The target is the dihydroorotate dehydrogenase electron transfer subunit iron-sulphur cluster binding domain-containing protein from Chloroflexota.

Target sequence: MATGTGIVLELRLEAEGLSGWIACPPGLHPAPGQYLAASGSDPGDPLPSVLFTSGASNAYAPPVAAGQAALRLAPPLPPAWYAGMPLALRGPLGNGFHMPASARRVALACPAGPPYRLLPLAAQALSQRAAVVVYASAAPAGLPEAVEVLPLDLLTEAPAWADFIALDVCPADLPGLRTQLGLKPHQRPPCQVQALIVTPMPCIGMAECGICAVHTREGWKLACSNGPVFDFNDLEGT

Starting binder sequence: MEDEEDKEYVKIIEEIFKKMYEYYIEKGNTNKAANIEALYIKYKRKPTPKDKLKYFKRIRKHLKAFIIRFLR

Computed backbone of the complex, before any changes:
Amino acid sequence: MATGTGIVLELRLEAEGLSGWIACPPGLHPAPGQYLAASGSDPGDPLPSVLFTSGASNAYAPPVAAGQAALRLAPPLPPAWYAGMPLALRGPLGNGFHMPASARRVALACPAGPPYRLLPLAAQALSQRAAVVVYASAAPAGLPEAVEVLPLDLLTEAPAWADFIALDVCPADLPGLRTQLGLKPHQRPPCQVQALIVTPMPCIGMAECGICAVHTREGWKLACSNGPVFDFNDLEGT
Amino acid sequence: MEDEEDKEYVKIIEEIFKKMYEYYIEKGNTNKAANIEALYIKYKRKPTPKDKLKYFKRIRKHLKAFIIRFLR
Repeated sequence: MATGTGIVLELRLEAEGLSGWIACPPGLHPAPGQYLAASGSDPGDPLPSVLFTSGASNAYAPPVAAGQAALRLAPPLPPAWYAGMPLALRGPLGNGFHMPASARRVALACPAGPPYRLLPLAAQALSQRAAVVVYASAAPAGLPEAVEVLPLDLLTEAPAWADFIALDVCPADLPGLRTQLGLKPHQRPPCQVQALIVTPMPCIGMAECGICAVHTREGWKLACSNGPVFDFNDLEGT
Repeated sequence: MEDEEDKEYVKIIEEIFKKMYEYYIEKGNTNKAANIEALYIKYKRKPTPKDKLKYFKRIRKHLKAFIIRFLR
């Protein structure tokens, strides 16, 4: 874990909230499913912001100074941000996805909305010549043409097809997750399944608030430090 | 007597949570408003005023800038 400074490059208002790009030292760049903590200049705002990458669209990346790299961020970004705003950054934080280089049929799903935080995995999967299917109610703009989008209710068919499944869920989704995947109680999926579990993180890994706790077979774990990505087979209450 | 002081501190703390939530709602920062709500729910579920104060003492350093602002 490291610290550094960044700058807000571009912002756009989308249906899901503010999205955009920041300049960020490459040593802080989060892997898919990892995150950054960001503090702005507002002394009255006690909470850092948690930032997940939505991946790189290299065709649209703004130019950056030497020693920096452009990083695209998943919405919603803090509404007080503005282009040119300096950021105090800490990261990368958390444990991200571990997609096998051998994966050839990759399923990505975000039940709550567009799978912005999973887009880096789509790019990674295409780069290793895997077929990619996104299961979503709405597709984010700018998906590569090679990425197939299917309705979310077809996610029940993904374990029969995919050799790797990545999920972006909130804790409220966990009790229904086996049903969404078309799995019987106690059934192990026939392929590797990993879930990014997005919780509120008011203390960002300090382990003092207890808000980001996730129930696993090994007991309660903190999403902010032990996750936020977990192996599906380690989760309880799915 | 100590229980009465604890009850008074609990009232102050609940007002602090309300003000923080309203601050983020007013700023349109729904993610941080949800963070405050999650903290409040966990705080409120503590069974006694003493347990609530123990939890608040554990988390208050993360809220220090706002607590100072509220008390002015």

All structures here are computed, so every effect on binding is a prediction rather than a measurement.

The first candidate makes the substitutions K32R, Y55V and L63E in the starting binder, which serves as the baseline. K32 forms a salt bridge with target D45 and hydrogen bonds with S49 and the L47 backbone. Y55 lies against target C209 and hydrogen-bonds to its backbone, while L63 only grazes target P46 and L47. Predicted affinity turns out far lower. No reliable bound arrangement emerges, and the damage cannot be assigned to any one substitution.

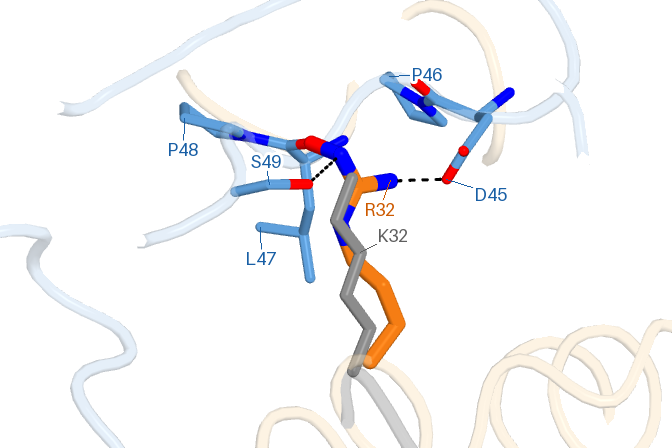
K32R near target D45, L47 and S49, with the old side chain in gray, the new one in orange and target residues in blue. Only one of the repeated predictions is pictured each time, with dashes for its possible hydrogen bonds; the text counts only contacts that most of the models share.

R69K alters a residue in binder helix 3 that brushes target G44. The prediction puts this candidate on par with the baseline. Lysine makes no lasting contact, suggesting that arginine contributes little here, and the baseline stands.

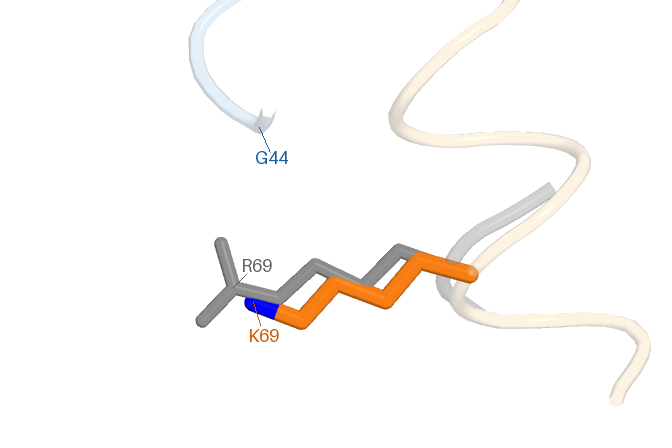
R69K near target G44.

Next come N29D and A65P. N29, in a binder loop, rests on target P79, and A65, in helix 3, skims target P43. The pair leaves the binder stronger in the model. D29 still meets P79, P65 has no steady partner, and binder F66 gains contact with target G44. Proline may reshape the end of the helix, but neither substitution is isolated. Both enter the baseline.

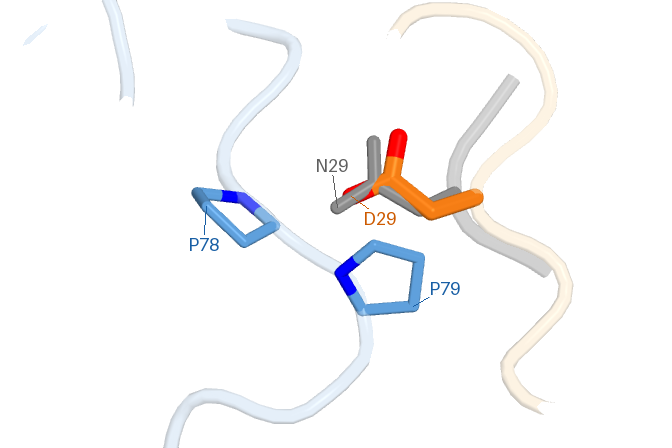
N29D beside target P78 and P79.

I59T and L63H both change helix 3, where I59 sits against target C209 and L63 lightly touches target P46 and L47. Introducing them is predicted to lower binding. The model finds no dependable pose. More polar side chains may suit these largely nonpolar surroundings poorly, though their separate effects are unknown.

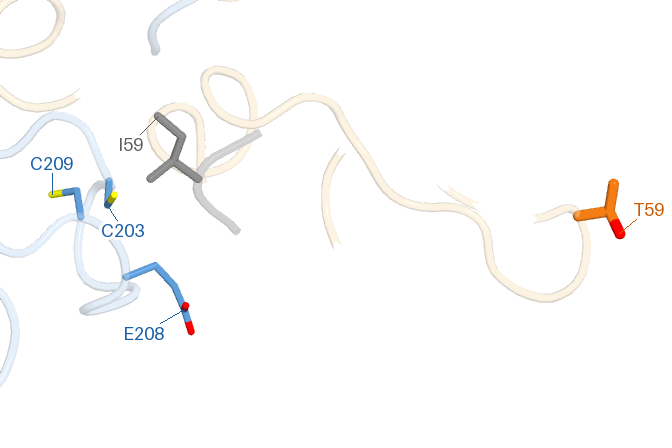
I59T near target C203, E208 and C209, with the candidate overlaid on the baseline's pose.

Y55R replaces the helix 3 tyrosine that covers target C209 and bonds to its backbone. In silico, it should lower affinity. R55 finds no steady contact, and at the other side of the site binder Y23 loses its hydrogen bond to target D42. A flexible, charged chain seems a poor stand-in for the ring.

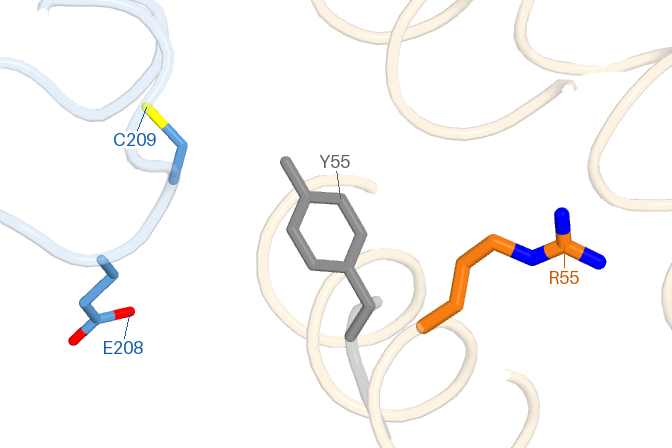
Y55R near target E208 and C209.

H62F changes a helix 3 residue that leans on target M206 and E208. Carrying it, the binder is predicted to be no different from the baseline. Phenylalanine also reaches target L47, P202, C203 and C209, but binder K42 loses its hydrogen bond to the target G210 backbone. These changes may offset each other, and the substitution is not kept.

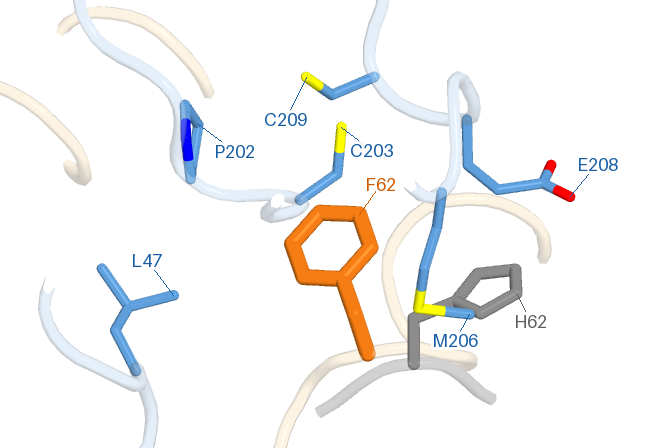
H62F among target L47, P202, C203, M206, E208 and C209.

The next candidate combines Y24M and K64Y. Y24, in helix 1, lies along target D45, P46 and L47, hydrogen-bonding to D45 and the L47 backbone. K64 is only marginally in contact with D45 and P46. Modelled affinity turns out essentially unchanged. M24 still rests on D45 and P46 without the hydrogen bonds, and Y64 has no stable partner. Nonpolar contact may suffice at position 24, but the baseline stays.

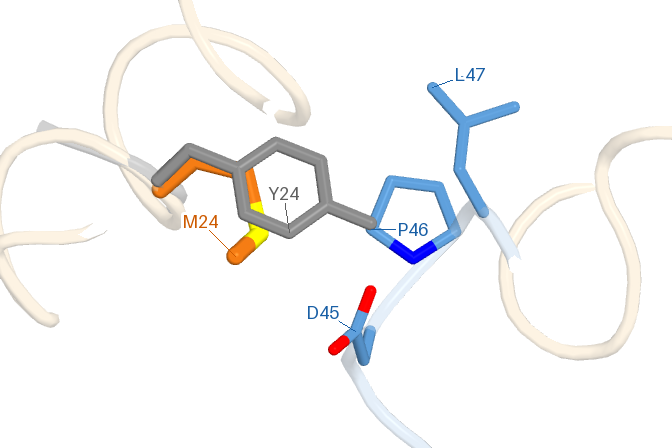
Y24M beside target D45, P46 and L47.

L63P alone replaces the leucine at the fringe of target P46 and L47. This candidate is expected to bind more loosely than the baseline. P63 makes no steady contact, and binder R58 and Y23 lose contact with target E208 and with D45 and P46, respectively. Proline probably disturbs helix 3, and since glutamate and histidine here also accompanied predicted losses, leucine itself may help seat the helix.

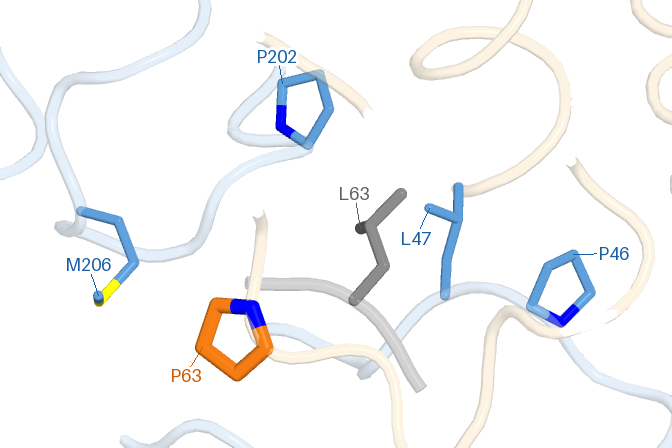
L63P near target P46, L47, P202 and M206.

K32Q, N35H and L39H all lie in binder helix 2. K32 engages target D45, L47 and S49, N35 touches target P202, and L39 contacts both P202 and C209. Together they leave a much weaker binder in the prediction, with no trustworthy pose. Removing the charge opposite D45 and putting a polar ring against a nonpolar patch are both plausible causes.

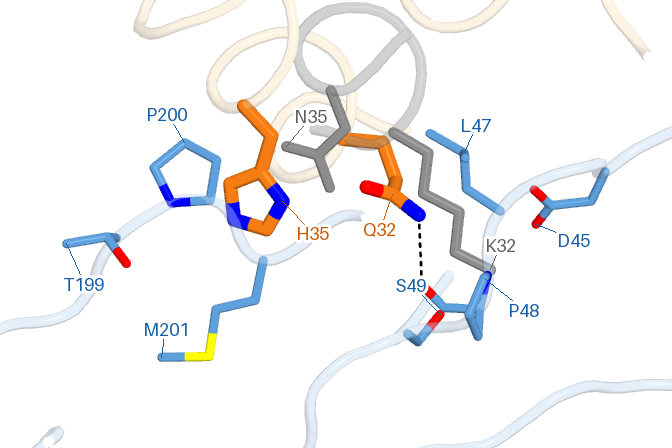
K32Q and N35H near target D45, L47, S49, P200 and M201.

Y23W, H62I and F70Y span helices 1 and 3. Y23 hydrogen-bonds to target D42 and rests on D45 and P46, H62 meets target M206 and E208, and F70 has no regular partner. Introducing all three is predicted to raise binding. W23 lies over target D42, G44 and D45, I62 contacts C203, and Y70 remains unengaged. Binder K27 gains a salt bridge to D42, while binder K61 reaches A207 and the M206 backbone. A better fit to both target loops may explain the gain, and the three substitutions join the baseline as a group.

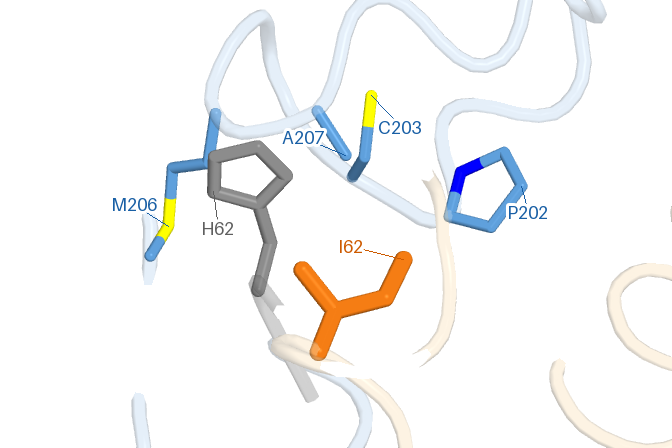
H62I near target P202, C203, M206 and A207, with the earlier binder overlaid on the candidate's pose.

Helix 2 now receives K32R, N35Q and L39I. K32 holds target D45, L47 and S49, N35 touches P202, and L39 lies against P202, C209 and I211. In silico, the set should not appreciably alter affinity. R32 keeps the salt bridge and the L47 backbone bond but loses S49, Q35 shifts to L47, and I39 retains P202 and I211. Preserving charge at 32 and hydrophobicity at 39 appears sufficient, which casts more suspicion on Y55V and L63E in the first candidate. The baseline is retained.

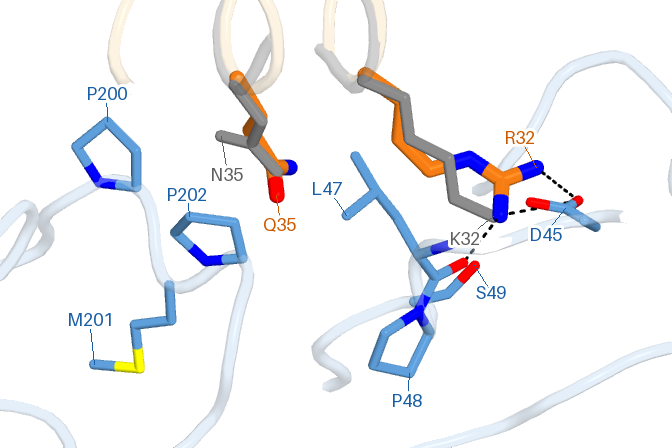
K32R and N35Q near target D45, L47, S49 and P202.

M20L changes a helix 1 residue resting on target P46. Carrying it, the binder is predicted to be stronger than the baseline. L20 keeps that contact, while binder F66 gains a backbone-to-backbone hydrogen bond with target G44, R69 settles against G44, and Y70 hydrogen-bonds to D42, although K27 loses its bridge to D42. The less flexible leucine may help position this target loop against helix 3. M20L is carried forward.

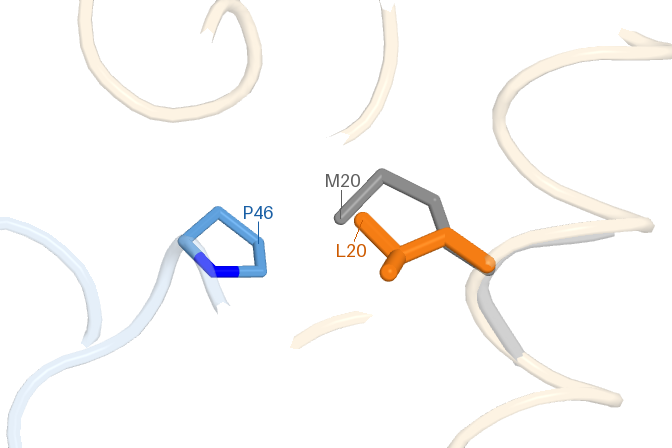
M20L beside target P46.

L39M replaces the helix 2 leucine facing target P202, C209 and I211. Computed affinity turns out about the same. Methionine keeps P202 and I211 but not C209, much as isoleucine did, so this patch seems to accept several aliphatic shapes. Leucine stays.

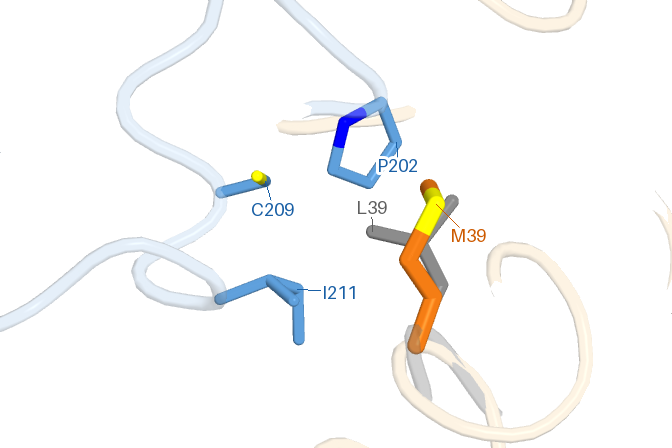
L39M near target P202, C209 and I211.

Y55R is applied to the updated baseline, where tyrosine still lies on target C209 and bonds to its backbone. The model rates this candidate a looser binder. Arginine preserves the hydrogen bond this time but not the packing, and binder L39 also loses C209. The hydrogen bond alone apparently cannot replace the ring.

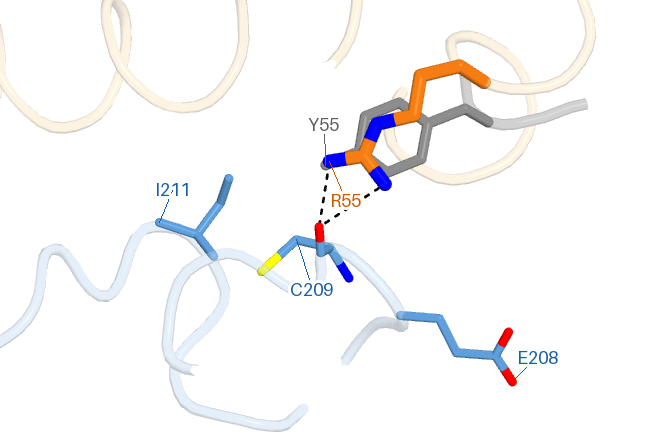
Y55R near target E208, C209 and I211.

Another candidate joins K18E and D51E with Y55R. Of the original binder residues, only Y55 steadily touches the target, at C209. The combination leaves the binder weaker by prediction. None of the new side chains holds a contact, and binder K27 loses its salt bridge to target D45. Y55R is the likeliest cause, given its behavior alone.

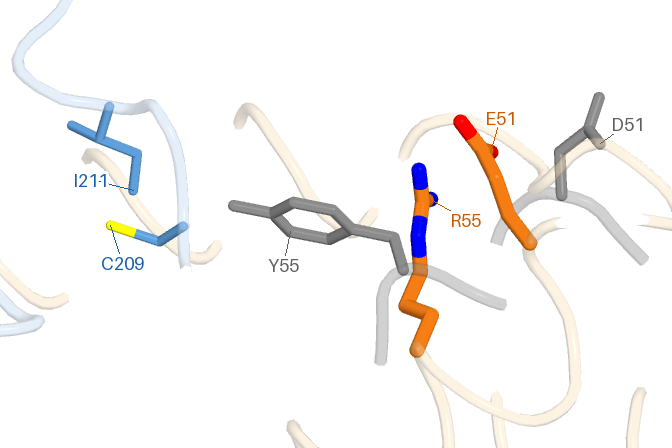
Y55R and D51E, shown with target C209 and I211.

K27V, F66H and R69F all face one target loop. K27 pairs with target D45, F66 rests on P46 and bonds to G44 through its backbone, and R69 lies against P43 and G44. Introducing them is expected to lower binding sharply. V27 merely grazes target P79, H66 keeps P46 but loses the backbone bond, and F69 has no steady partner. Binder D29 also sits close to the like-charged D45. Removing positive charge beside an acidic loop probably contributes, though no substitution is isolated.

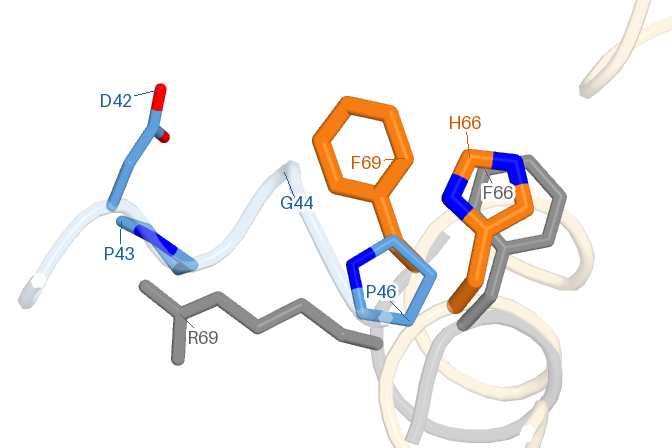
F66H and R69F near target D42, P43, G44 and P46.

R58K and R69K exchange basic residues in helix 3, where R58 brushes target A207 and E208 and R69 contacts P43 and G44. In silico, affinity should hold roughly steady. K58 meets A207, and K69 keeps its neighbors while adding a salt bridge to target D42. Either basic side chain seems adequate, and the baseline is unchanged.

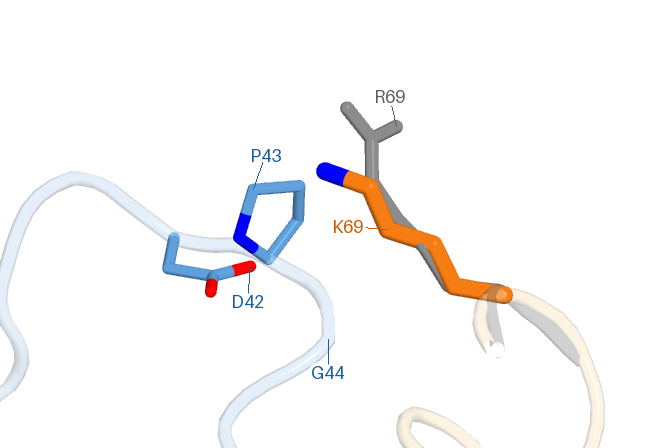
R69K beside target D42, P43 and G44.

The best design carries M20L, Y23W, N29D, H62I, A65P and F70Y. It is predicted to bind far better than the starting binder, with a confidently modelled interface.

Final binder sequence: MEDEEDKEYVKIIEEIFKKLYEWYIEKGDTNKAANIEALYIKYKRKPTPKDKLKYFKRIRKILKPFIIRYLR

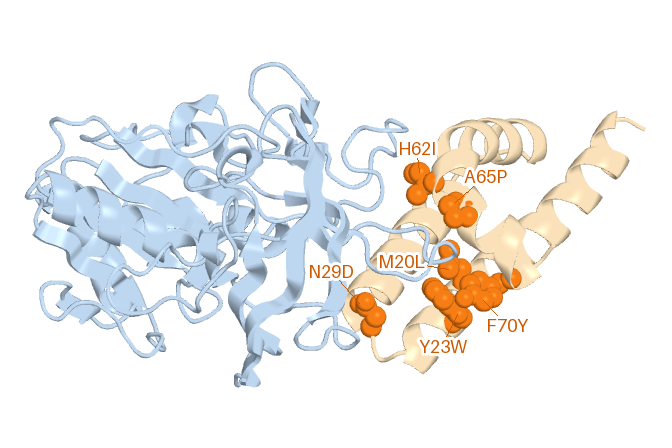
The final complex, with the target in pale blue, the binder in pale orange and side chains that differ from the start as orange spheres.

The predictions favor a binder that grips two target loops. Along the acidic loop from D42 to L47, they favor leucine at binder position 20 and phenylalanine at 66 against P46, a basic residue at 32 opposite D45, and retaining positive charge at 27 and 69. Position 24 accepts tyrosine or methionine. Along the loop from P200 to I211, they favor an aliphatic side chain at binder position 39, tyrosine at 55 and isoleucine at 59 around C209, and isoleucine at 62 against C203. Support for binder W23, D29, I62, P65 and Y70 comes only from combined substitutions.

The predictions disfavor arginine at binder position 55 and proline at 63. Less certainly, they argue against polar side chains at 39, 59 and 63, and against stripping positive charge from around the target's acidic loop. Extra contacts alone do not reliably improve predicted binding.